Substitutions in an antibody Fv against a penicillinase repressor

The target is the penicillinase repressor from Idiomarinaceae, possibly one domain of it: MKLGELETLILKLIWESGGGSVKDVYNRVKPLRALTQNTVQSTLERLYRKGLLTRKKQGHAFIYASKLTKEQLTAQLLTQLMAEFDSDPSMTIAAFVEQNQAISDEKMQQLRQLVNALKAQESGDA

The starting Fv, with heavy (H:) and light (L:) chains each numbered sequentially, is: VH: QVQLVQSGAEVKKPGASVKVSCKGSGYTSTDYLMHWVRQAPGQRLEWIGEIYFANSNIKYNQKFKGRVTLTVDISASTAYMELSSLRSEDTAVYYCAREDDDEDLYGAFTIWGQGTLVTVSS VL: DVVMTQSPLSLPVTPGEPASISCRSSQSLEYSNGKTYLNWYLQKPGQSPQLLIYGVSNRFSGVPDRFSGSGSGTDFTLKISRVEAEDVGVYYCMQLFEDTFTFGQGTKVEIK

Computed backbone of the complex, before any changes:
């Protein structure tokens, strides 16, 4: 899955606002990008078909909301990258944790405990 | 060249399940939807459902909801359709078809598999 | 549910003559952005369907100029300006509306 610059911007705006109609999203994008409401509408529909947004019909308009949290989407993108490179998930996650120096010692300990618990659980069944 | 190659014909008894595979080649992108469509003898084409290859996001035709399961294996470039509780009226050729993530080709099935005949007979 | 109705269901033609196939939907297919996702497919004998026309009127890559699509609202037409022997098969219209894809019954085009 590839997300363009506009798709990413729209997702961020939806996470901040909780969502809205095409008009609501357009009004939030318009100060940031020179584009049309039709471009925003087509982008919202494509994000919906990709499973990144939900939509509900309310009157004559669709109301869009995020289906995933930022963290859930990040996990999907990471899974995609691991599949593209045929990377081992456990080793990739371990390398990520090791390389991330911004994580506090407390968070690092919590992550290591979680990883160890998951490894014990995974080895119990194929 | 971009191709979709499906698994071979199947003969099943009523009440059984069938799982049809659709392997893609000639591309590396996962930015597409895989559709499943069937055609009973002498009947029109009928859409079964779609799955977004990159994250397994699914939409089903309501007619098949509860009996059909769509899955993908990204590492194998393969999509699967499993239809359960088979009946004689499920006898059909089952096609996979690809829709690219492309604004101009939105809703268009640009590449089709060769079809898989599933025969359900007592 | 949107119902797609094609006419005629059988269309015998003489090579070199024009052909016209109608597809009618039970309700308008137009989206709020003004777009209609109505496509035409050809299924040649013993083959899988192949895309001819997308978005009402756009020819897919490699499709000859003799094929054209038109229409709006509920009424859509595929025209073949001069039918050739290789054009035989079953023609289907297909639409996308409200998360559902629906095909017409098909129009069998045969050489007389």
């Amino acid at each position: 899955m590839k997300l363009g610059e506009l798709e990413t911007l729209i997702l961020k705006l939806i996470w901040e606002s909780g969502g809205g109609s095409v008009k609501d999203v357009y009004n939030r994008v318009k100060p940031l990008r020179a584009l049309t409401q039709n471009t925003v509408q087509s982008t919202l529909e494509r994000l919906y078909r990709k499973g990144l947004l939900t939509r509900k019909k309310q009157g004559h308009a669709f109301i869009y909301a995020s289906k995933l949290t930022k963290e859930q989407l990040t996990a999907q993108l990471l899974t995609q990258l691991m599949a593209e490179f045929d990377s081992d998930p456990s080793m990739t996650i371990a390398a990520f944790v090791e390389q991330n120096q911004a994580i506090s010692d407390e968070k690092m300990q919590q992550l290591r405990q979680l990883v160890n618990a998951l490894k014990a659980q995974e080895s119990g069944d194929a | 060249q971009v191709q979709l190659v499906q698994s071979g014909a199947e003969v099943k008894k009523p009440g059984a399940s069938v799982k049809v595979s659709c392997k893609g080649s000639g591309y590396t992108s996962t930015d597409y939807l895989m559709h499943w469509v069937r055609q009973a003898p002498g009947q029109r084409l009928e859409w079964i459902g779609e799955i977004y290859f990159a994250n397994s996001n699914i939409k089903y035709n309501q007619k098949f909801k509860g009996r059909v399961t769509l899955t993908v294996d990204i590492s194998a470039s393969t999509a699967y359709m499993e239809l359960s509780s088979l009946r004689s009226e499920d006898t059909a050729v089952y096609y996979c078809a690809r829709e690219d993530d492309d604004e101009d080709l939105y809703g268009a099935f640009t590449i089709w598999g060769q079809g898989t005949l599933v025969t359900v007979s007592s | 549910d949107v119902v797609m109705t094609q006419s005629p269901l059988s269309l015998p033609v003489t090579p070199g003559e024009p052909a016209s196939i109608s597809c009618r939907s039970s309700q308008s297919l137009e989206y709020s952005n003004g777009k209609t996702y109505l496509n035409w497919y050809l299924q040649k004998p013993g083959q899988s369907p192949q895309l001819l026309i997308y978005g009402v009127s756009n020819r897919f890559s490699g499709v000859p100029d003799r094929f054209s699509g038109s229409g709006s609202g509920t009424d859509f037409t595929l025209k073949i300006s001069r039918v050739e022997a290789e054009d035989v098969g079953v023609y289907y219209c297909m639409q996308l509306f409200e998360d559902t894809f629906t095909f017409g019954q098909g129009t069998k085009v045969e050489i007389k």

All structures and binding outcomes here are predictions, with no affinity measurements behind them.

The first design, L:E98G in CDR-L3, is predicted to bind better. L:Glu98 forms a salt bridge with target Lys57, whereas glycine only grazes target Arg55. L:Asp99 also loses target Tyr48, but L:Tyr31 gains packing and a hydrogen bond with target Glu45, and the H:Asp102 backbone bonds to target Arg46. Glycine may let the loops settle more favorably. This becomes the current lead.

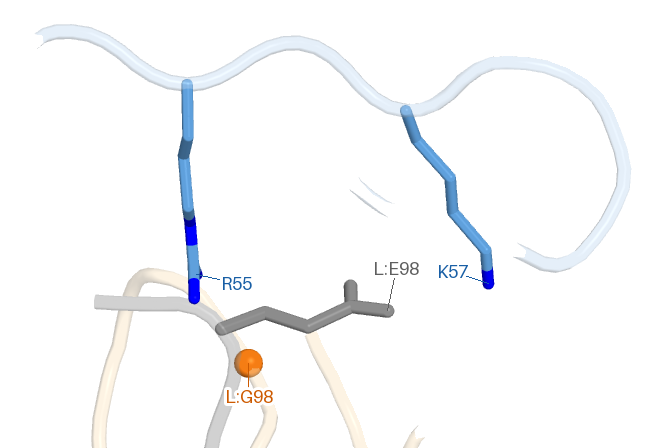
L:E98G near target Arg55 and Lys57, with the old side chain gray, the new one orange and target residues blue. Throughout, dashed lines are the polar contacts of just the one model drawn; a bond that most other predictions lack is treated as absent in the text.

With L:F97D, next door, predicted affinity falls sharply. L:Phe97 rests against target Phe62 and makes a backbone hydrogen bond to target Arg55. Aspartate holds neither contact, probably because a small, charged group cannot replace a ring against an aromatic surface. The current lead stays.

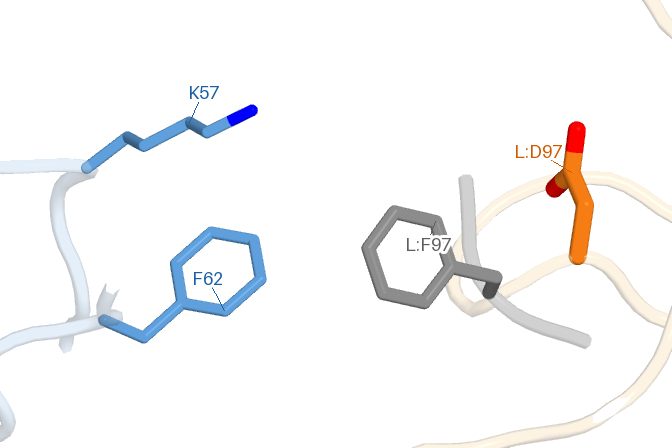
L:F97D with target Lys57 and Phe62.

L:Y31G, in CDR-L1, is computed to be strongly unfavorable. The tyrosine lies against target Gln41, Glu45 and Phe62 and hydrogen-bonds to Glu45 and Arg55. Glycine makes no lasting contact, and a new bond from L:Tyr37 to target Glu45 apparently cannot compensate. Tyrosine is retained.

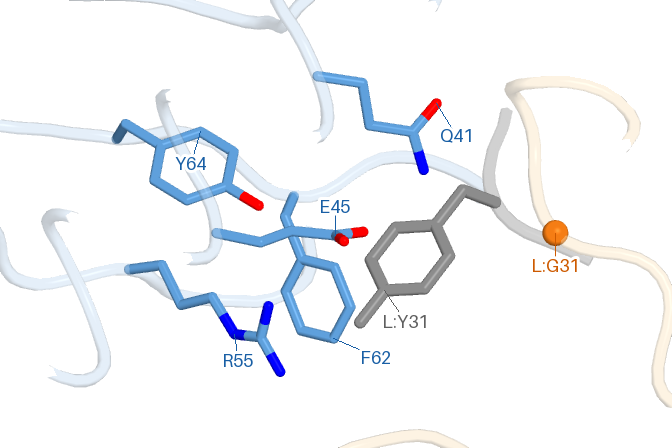
L:Y31G with target Gln41, Glu45, Arg55, Phe62 and Tyr64.

Predicted affinity rises with H:L105I in CDR-H3. Leucine has no stable contact with the target, and isoleucine only brushes its Arg46, while L:Tyr37 gains packing against target Ser42. Branching nearer the backbone may shape the loop, but these small contact changes do not clearly explain the gain. The substitution joins the current lead.

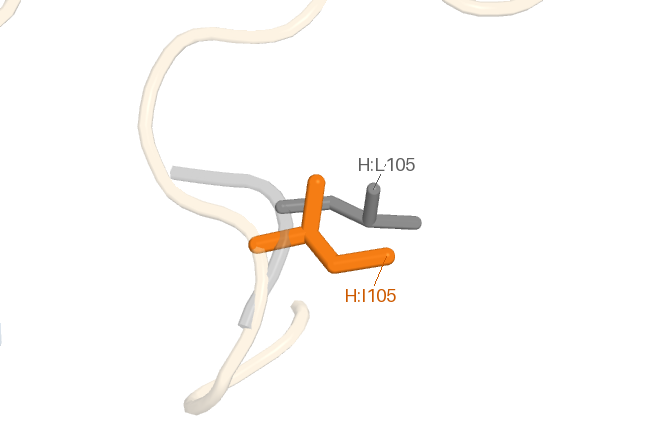
H:L105I, with no target residue close enough to draw.

L:K35V, in CDR-L1, is predicted to be beneficial. Lysine lies against target Asn38 alone, whereas valine meets both Asn38 and Gln41. A compact, uncharged side chain may fit this helix better, enough to outweigh losses elsewhere, including a salt bridge between H:Glu99 and target Arg46. Valine is carried forward in the current lead.

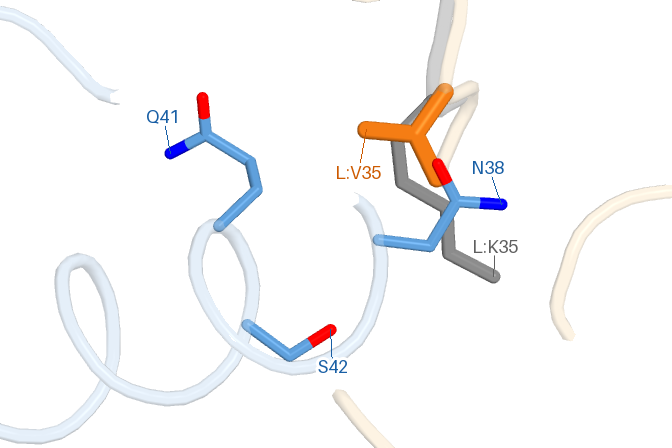
L:K35V with target Asn38, Gln41 and Ser42.

The design with L:Y31F is predicted to bind about as well as the current lead. Phenylalanine keeps the packing against target Gln41, Glu45 and Phe62 but lacks the hydroxyl that bonds to Glu45. Set beside the glycine result, this suggests that the ring supplies most of the benefit. The substitution is not adopted.

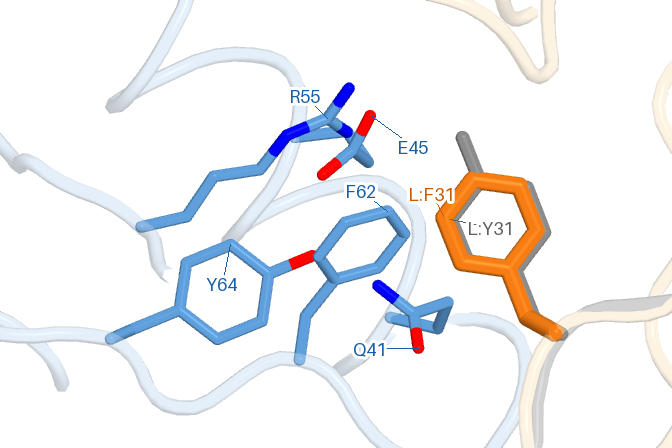
L:Y31F with target Gln41, Glu45, Arg55, Phe62 and Tyr64.

L:N33G, in the same loop, is predicted to be neutral. Asparagine sits against target Val22, Gln37 and Gln41 and hydrogen-bonds to Asn38, while glycine only skims that patch. A polar contact can add little because both partners must shed water to form it, which may be the case here. The current lead is unchanged.

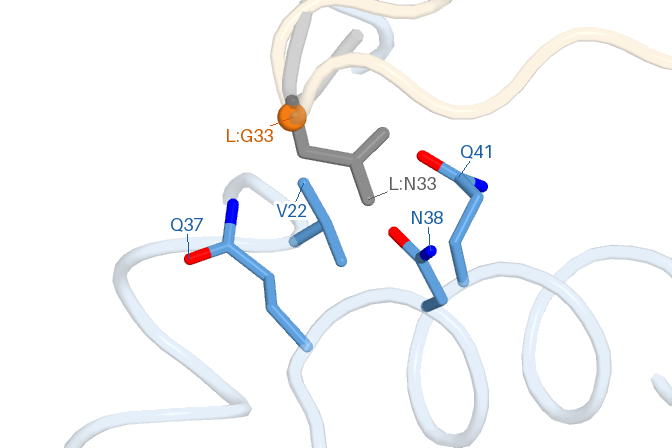
L:N33G with target Val22, Gln37, Asn38 and Gln41.

Predicted affinity holds roughly steady with H:D101N in CDR-H3. Aspartate forms salt bridges with target Arg46 and Lys50 but also lies near the target's negatively charged Glu7. Asparagine hydrogen-bonds to Glu7 and Arg46 instead, so lost attraction and relieved repulsion plausibly cancel. Aspartate stays.

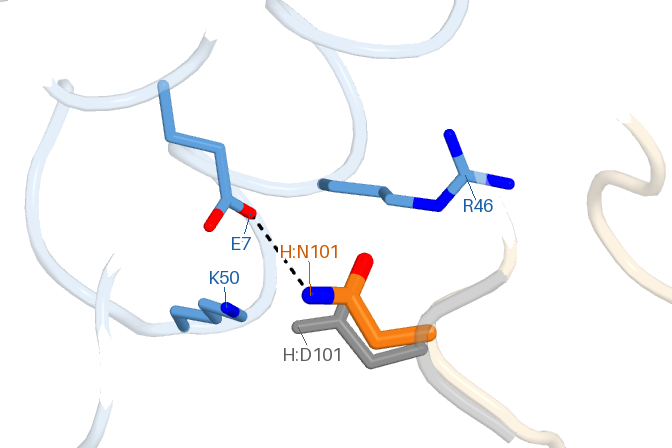
H:D101N with target Glu7, Arg46 and Lys50.

H:D102S, one residue along, is computed to be neutral. Both residues bond to target Arg46 through their own backbone, which likely explains why exchanging the side chain matters little. The current lead stands.

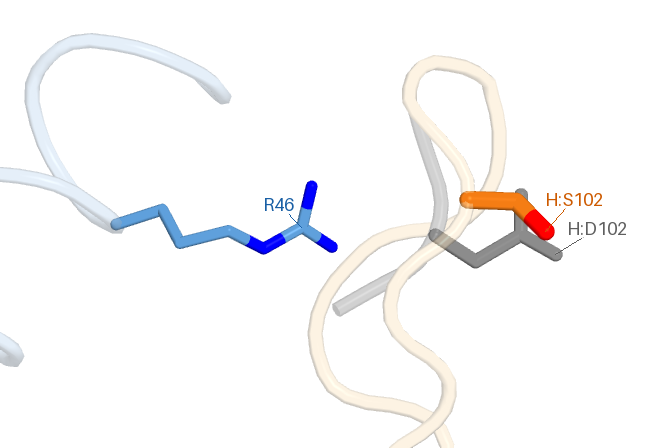
H:D102S with target Arg46.

The H:E50D design, altered in CDR-H2, is predicted to bind worse. Either acid forms a salt bridge with target Arg49, but with aspartate, the bridge from H:Glu99 to that arginine disappears. A side chain one methylene shorter may hold the arginine where it cannot reach both partners. Glutamate is kept.

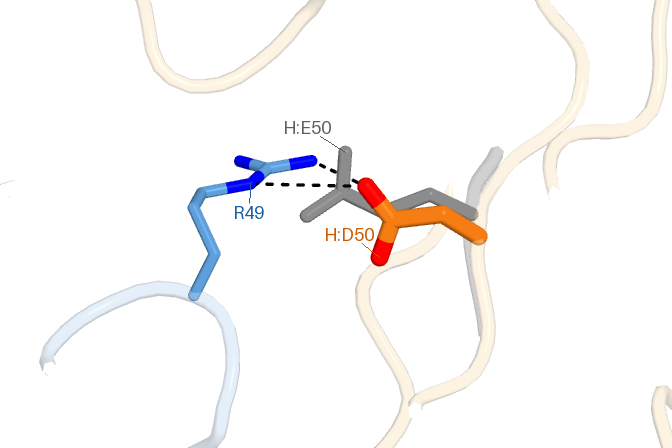
H:E50D with target Arg49.

L:Y31L is predicted to be deleterious. Leucine still meets target Gln41 and Phe62 but gives up tyrosine's contacts with Glu45, and L:Phe97 loses its packing against target Phe62. Hydrophobic bulk alone seems a poor stand-in for a flat ring. The current lead keeps tyrosine.

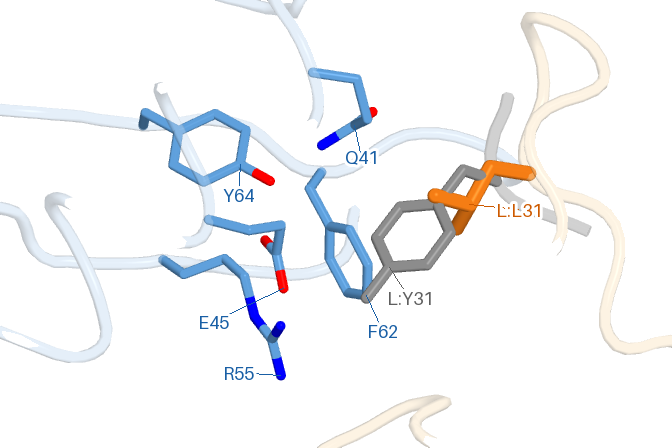
L:Y31L with target Gln41, Glu45, Arg55, Phe62 and Tyr64.

With H:N55H in CDR-H2, predicted affinity falls. Asparagine hydrogen-bonds to the backbone of target Lys50, whereas histidine leans on target Met1 and Lys50 without that bond. H:Tyr52 and H:Ala54 both lose target Met1, so the larger residue may be displacing its neighbors. It is set aside.

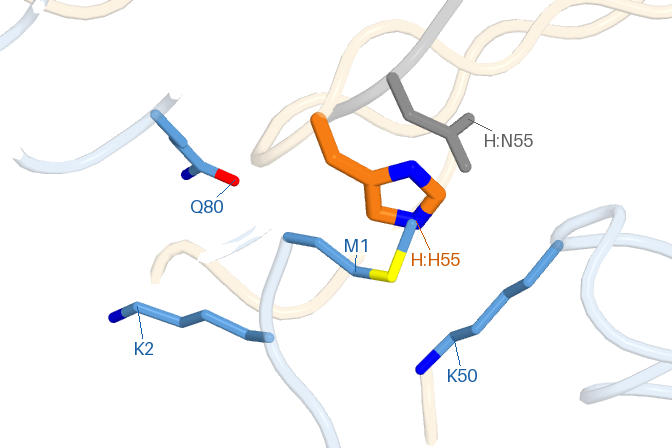
H:N55H with target Met1, Lys2, Lys50 and Gln80.

H:N55E is computed to be unfavorable. Glutamate trades the bond to the target's Lys50 backbone for one to its Lys2 backbone, and touches its Met1. As with histidine, H:Tyr52 and H:Ala54 lose target Met1, and H:Asp31 loses its bond to target Lys2. Two chemically different residues causing the same losses points to size or the missing bond more than charge. Asparagine remains.

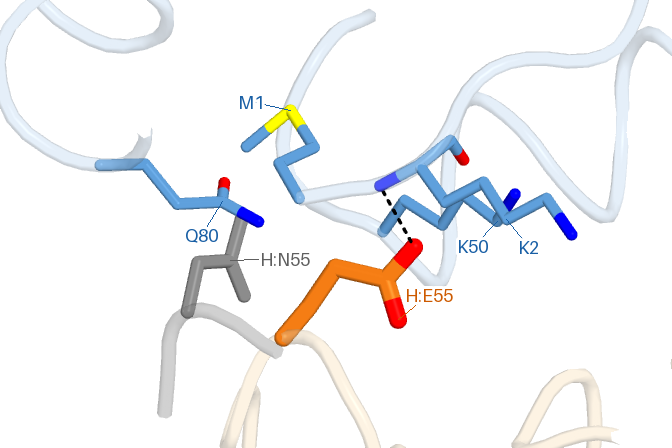
H:N55E with target Met1, Lys2, Lys50 and Gln80.

The design carrying L:Y31R is predicted to bind worse. Arginine keeps contact with target Gln41 and forms a salt bridge with Glu45, but no longer packs against target Phe62. Even a complementary charge appears to be worth less here than an aromatic ring, and the current lead stays.

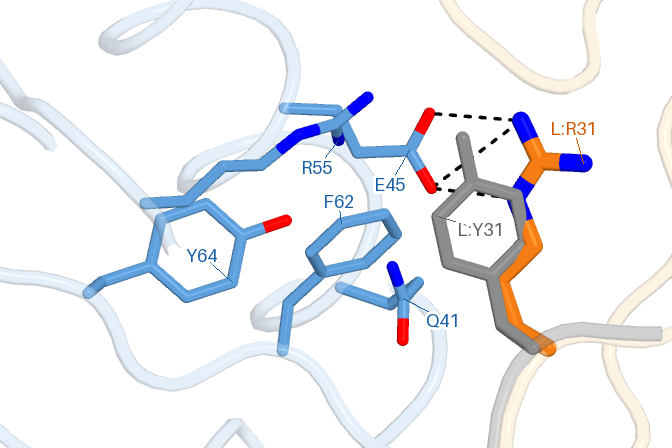
L:Y31R with target Gln41, Glu45, Arg55, Phe62 and Tyr64.

H:D104Y, in CDR-H3, is predicted to be neutral. Neither residue makes a persistent contact with the target, which probably explains why so large a chemical change goes unnoticed. It is not carried forward.

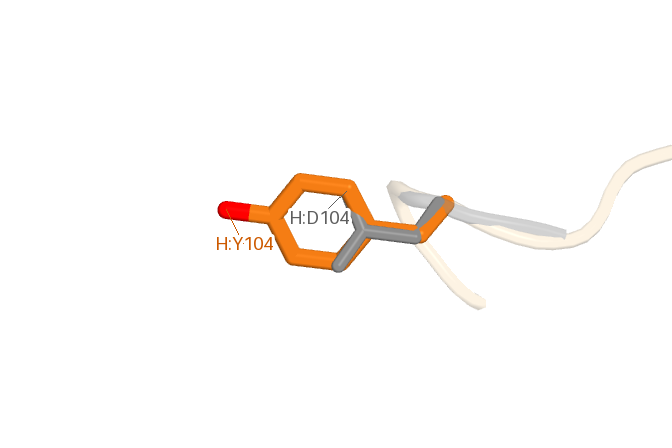
H:D104Y, with no target residue close enough to draw.

H:T30I, in CDR-H1, leaves predicted affinity about the same. Threonine only grazes target Met1, and isoleucine is just as loosely in touch with target Met1 and Gln80. The position seems too peripheral for this swap to count, and threonine stays.

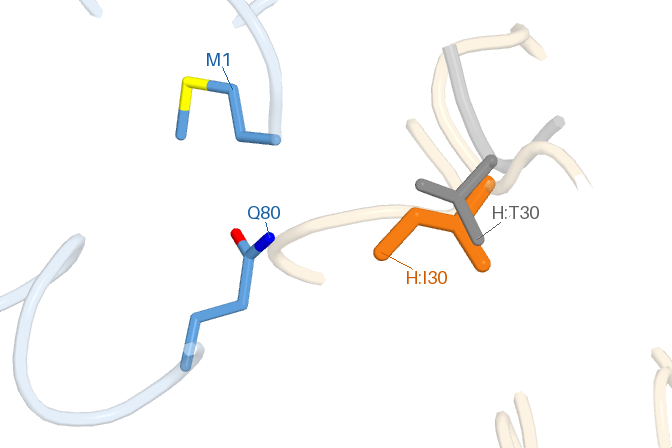
H:T30I with target Met1 and Gln80.

H:Y52N, in CDR-H2, is predicted to be strongly deleterious. Tyrosine packs against target Met1 and Lys50, whereas asparagine scarcely reaches Lys50, and H:Ala54 also loses target Met1. The ring likely gives the methionine and the lysine's hydrocarbon stem a broad surface that a small amide cannot. The substitution is rejected.

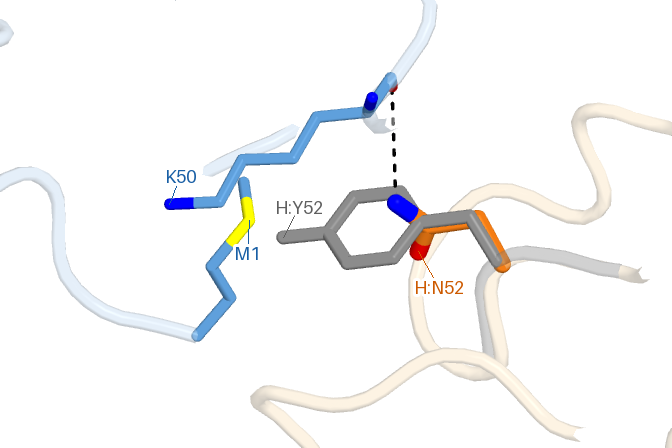
H:Y52N with target Met1 and Lys50, the old binder laid onto the new pose.

The best design overall is L:E98G/H:L105I/L:K35V, which has a confidently modelled interface and is predicted to bind far better than the start: VH: QVQLVQSGAEVKKPGASVKVSCKGSGYTSTDYLMHWVRQAPGQRLEWIGEIYFANSNIKYNQKFKGRVTLTVDISASTAYMELSSLRSEDTAVYYCAREDDDEDIYGAFTIWGQGTLVTVSS VL: DVVMTQSPLSLPVTPGEPASISCRSSQSLEYSNGVTYLNWYLQKPGQSPQLLIYGVSNRFSGVPDRFSGSGSGTDFTLKISRVEAEDVGVYYCMQLFGDTFTFGQGTKVEIK

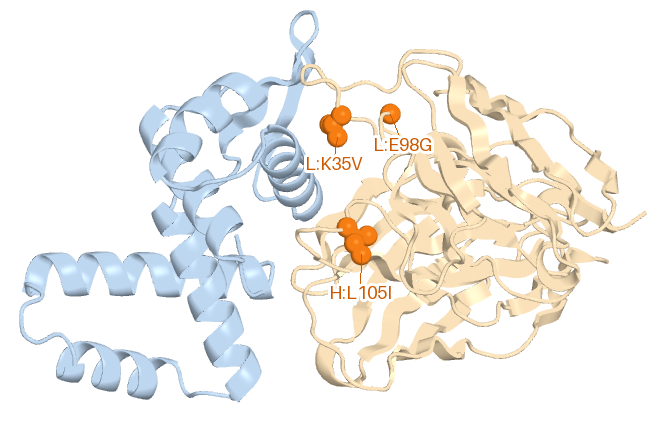
The whole final complex, with the target pale blue, the binder pale orange and side chains that differ from the start as orange spheres.

Against this target, the predictions favor aromatic side chains at three positions: L:Tyr31 against target Gln41, Glu45 and Phe62, L:Phe97 against target Phe62, and H:Tyr52 against target Met1 and Lys50. Small replacements there bring the largest predicted losses. Phenylalanine can stand in for L:Tyr31, but leucine and arginine fall short. Among polar contacts, the predictions favor the full reach of H:Glu50, which shares target Arg49 with H:Glu99, and the small amide of H:Asn55 at the backbone of target Lys50. Shortening the former or enlarging the latter is best avoided.

The predicted gains come from around these anchors: glycine at L:98, isoleucine at H:105 and a compact valine at L:35 against target Asn38 and Gln41. L:Asn33, H:Thr30, H:Asp101, H:Asp102 and H:Asp104 each tolerate the one substitution tried. Overall, the predictions favor keeping the aromatic packing and refining the fit nearby over trading a ring for a charge.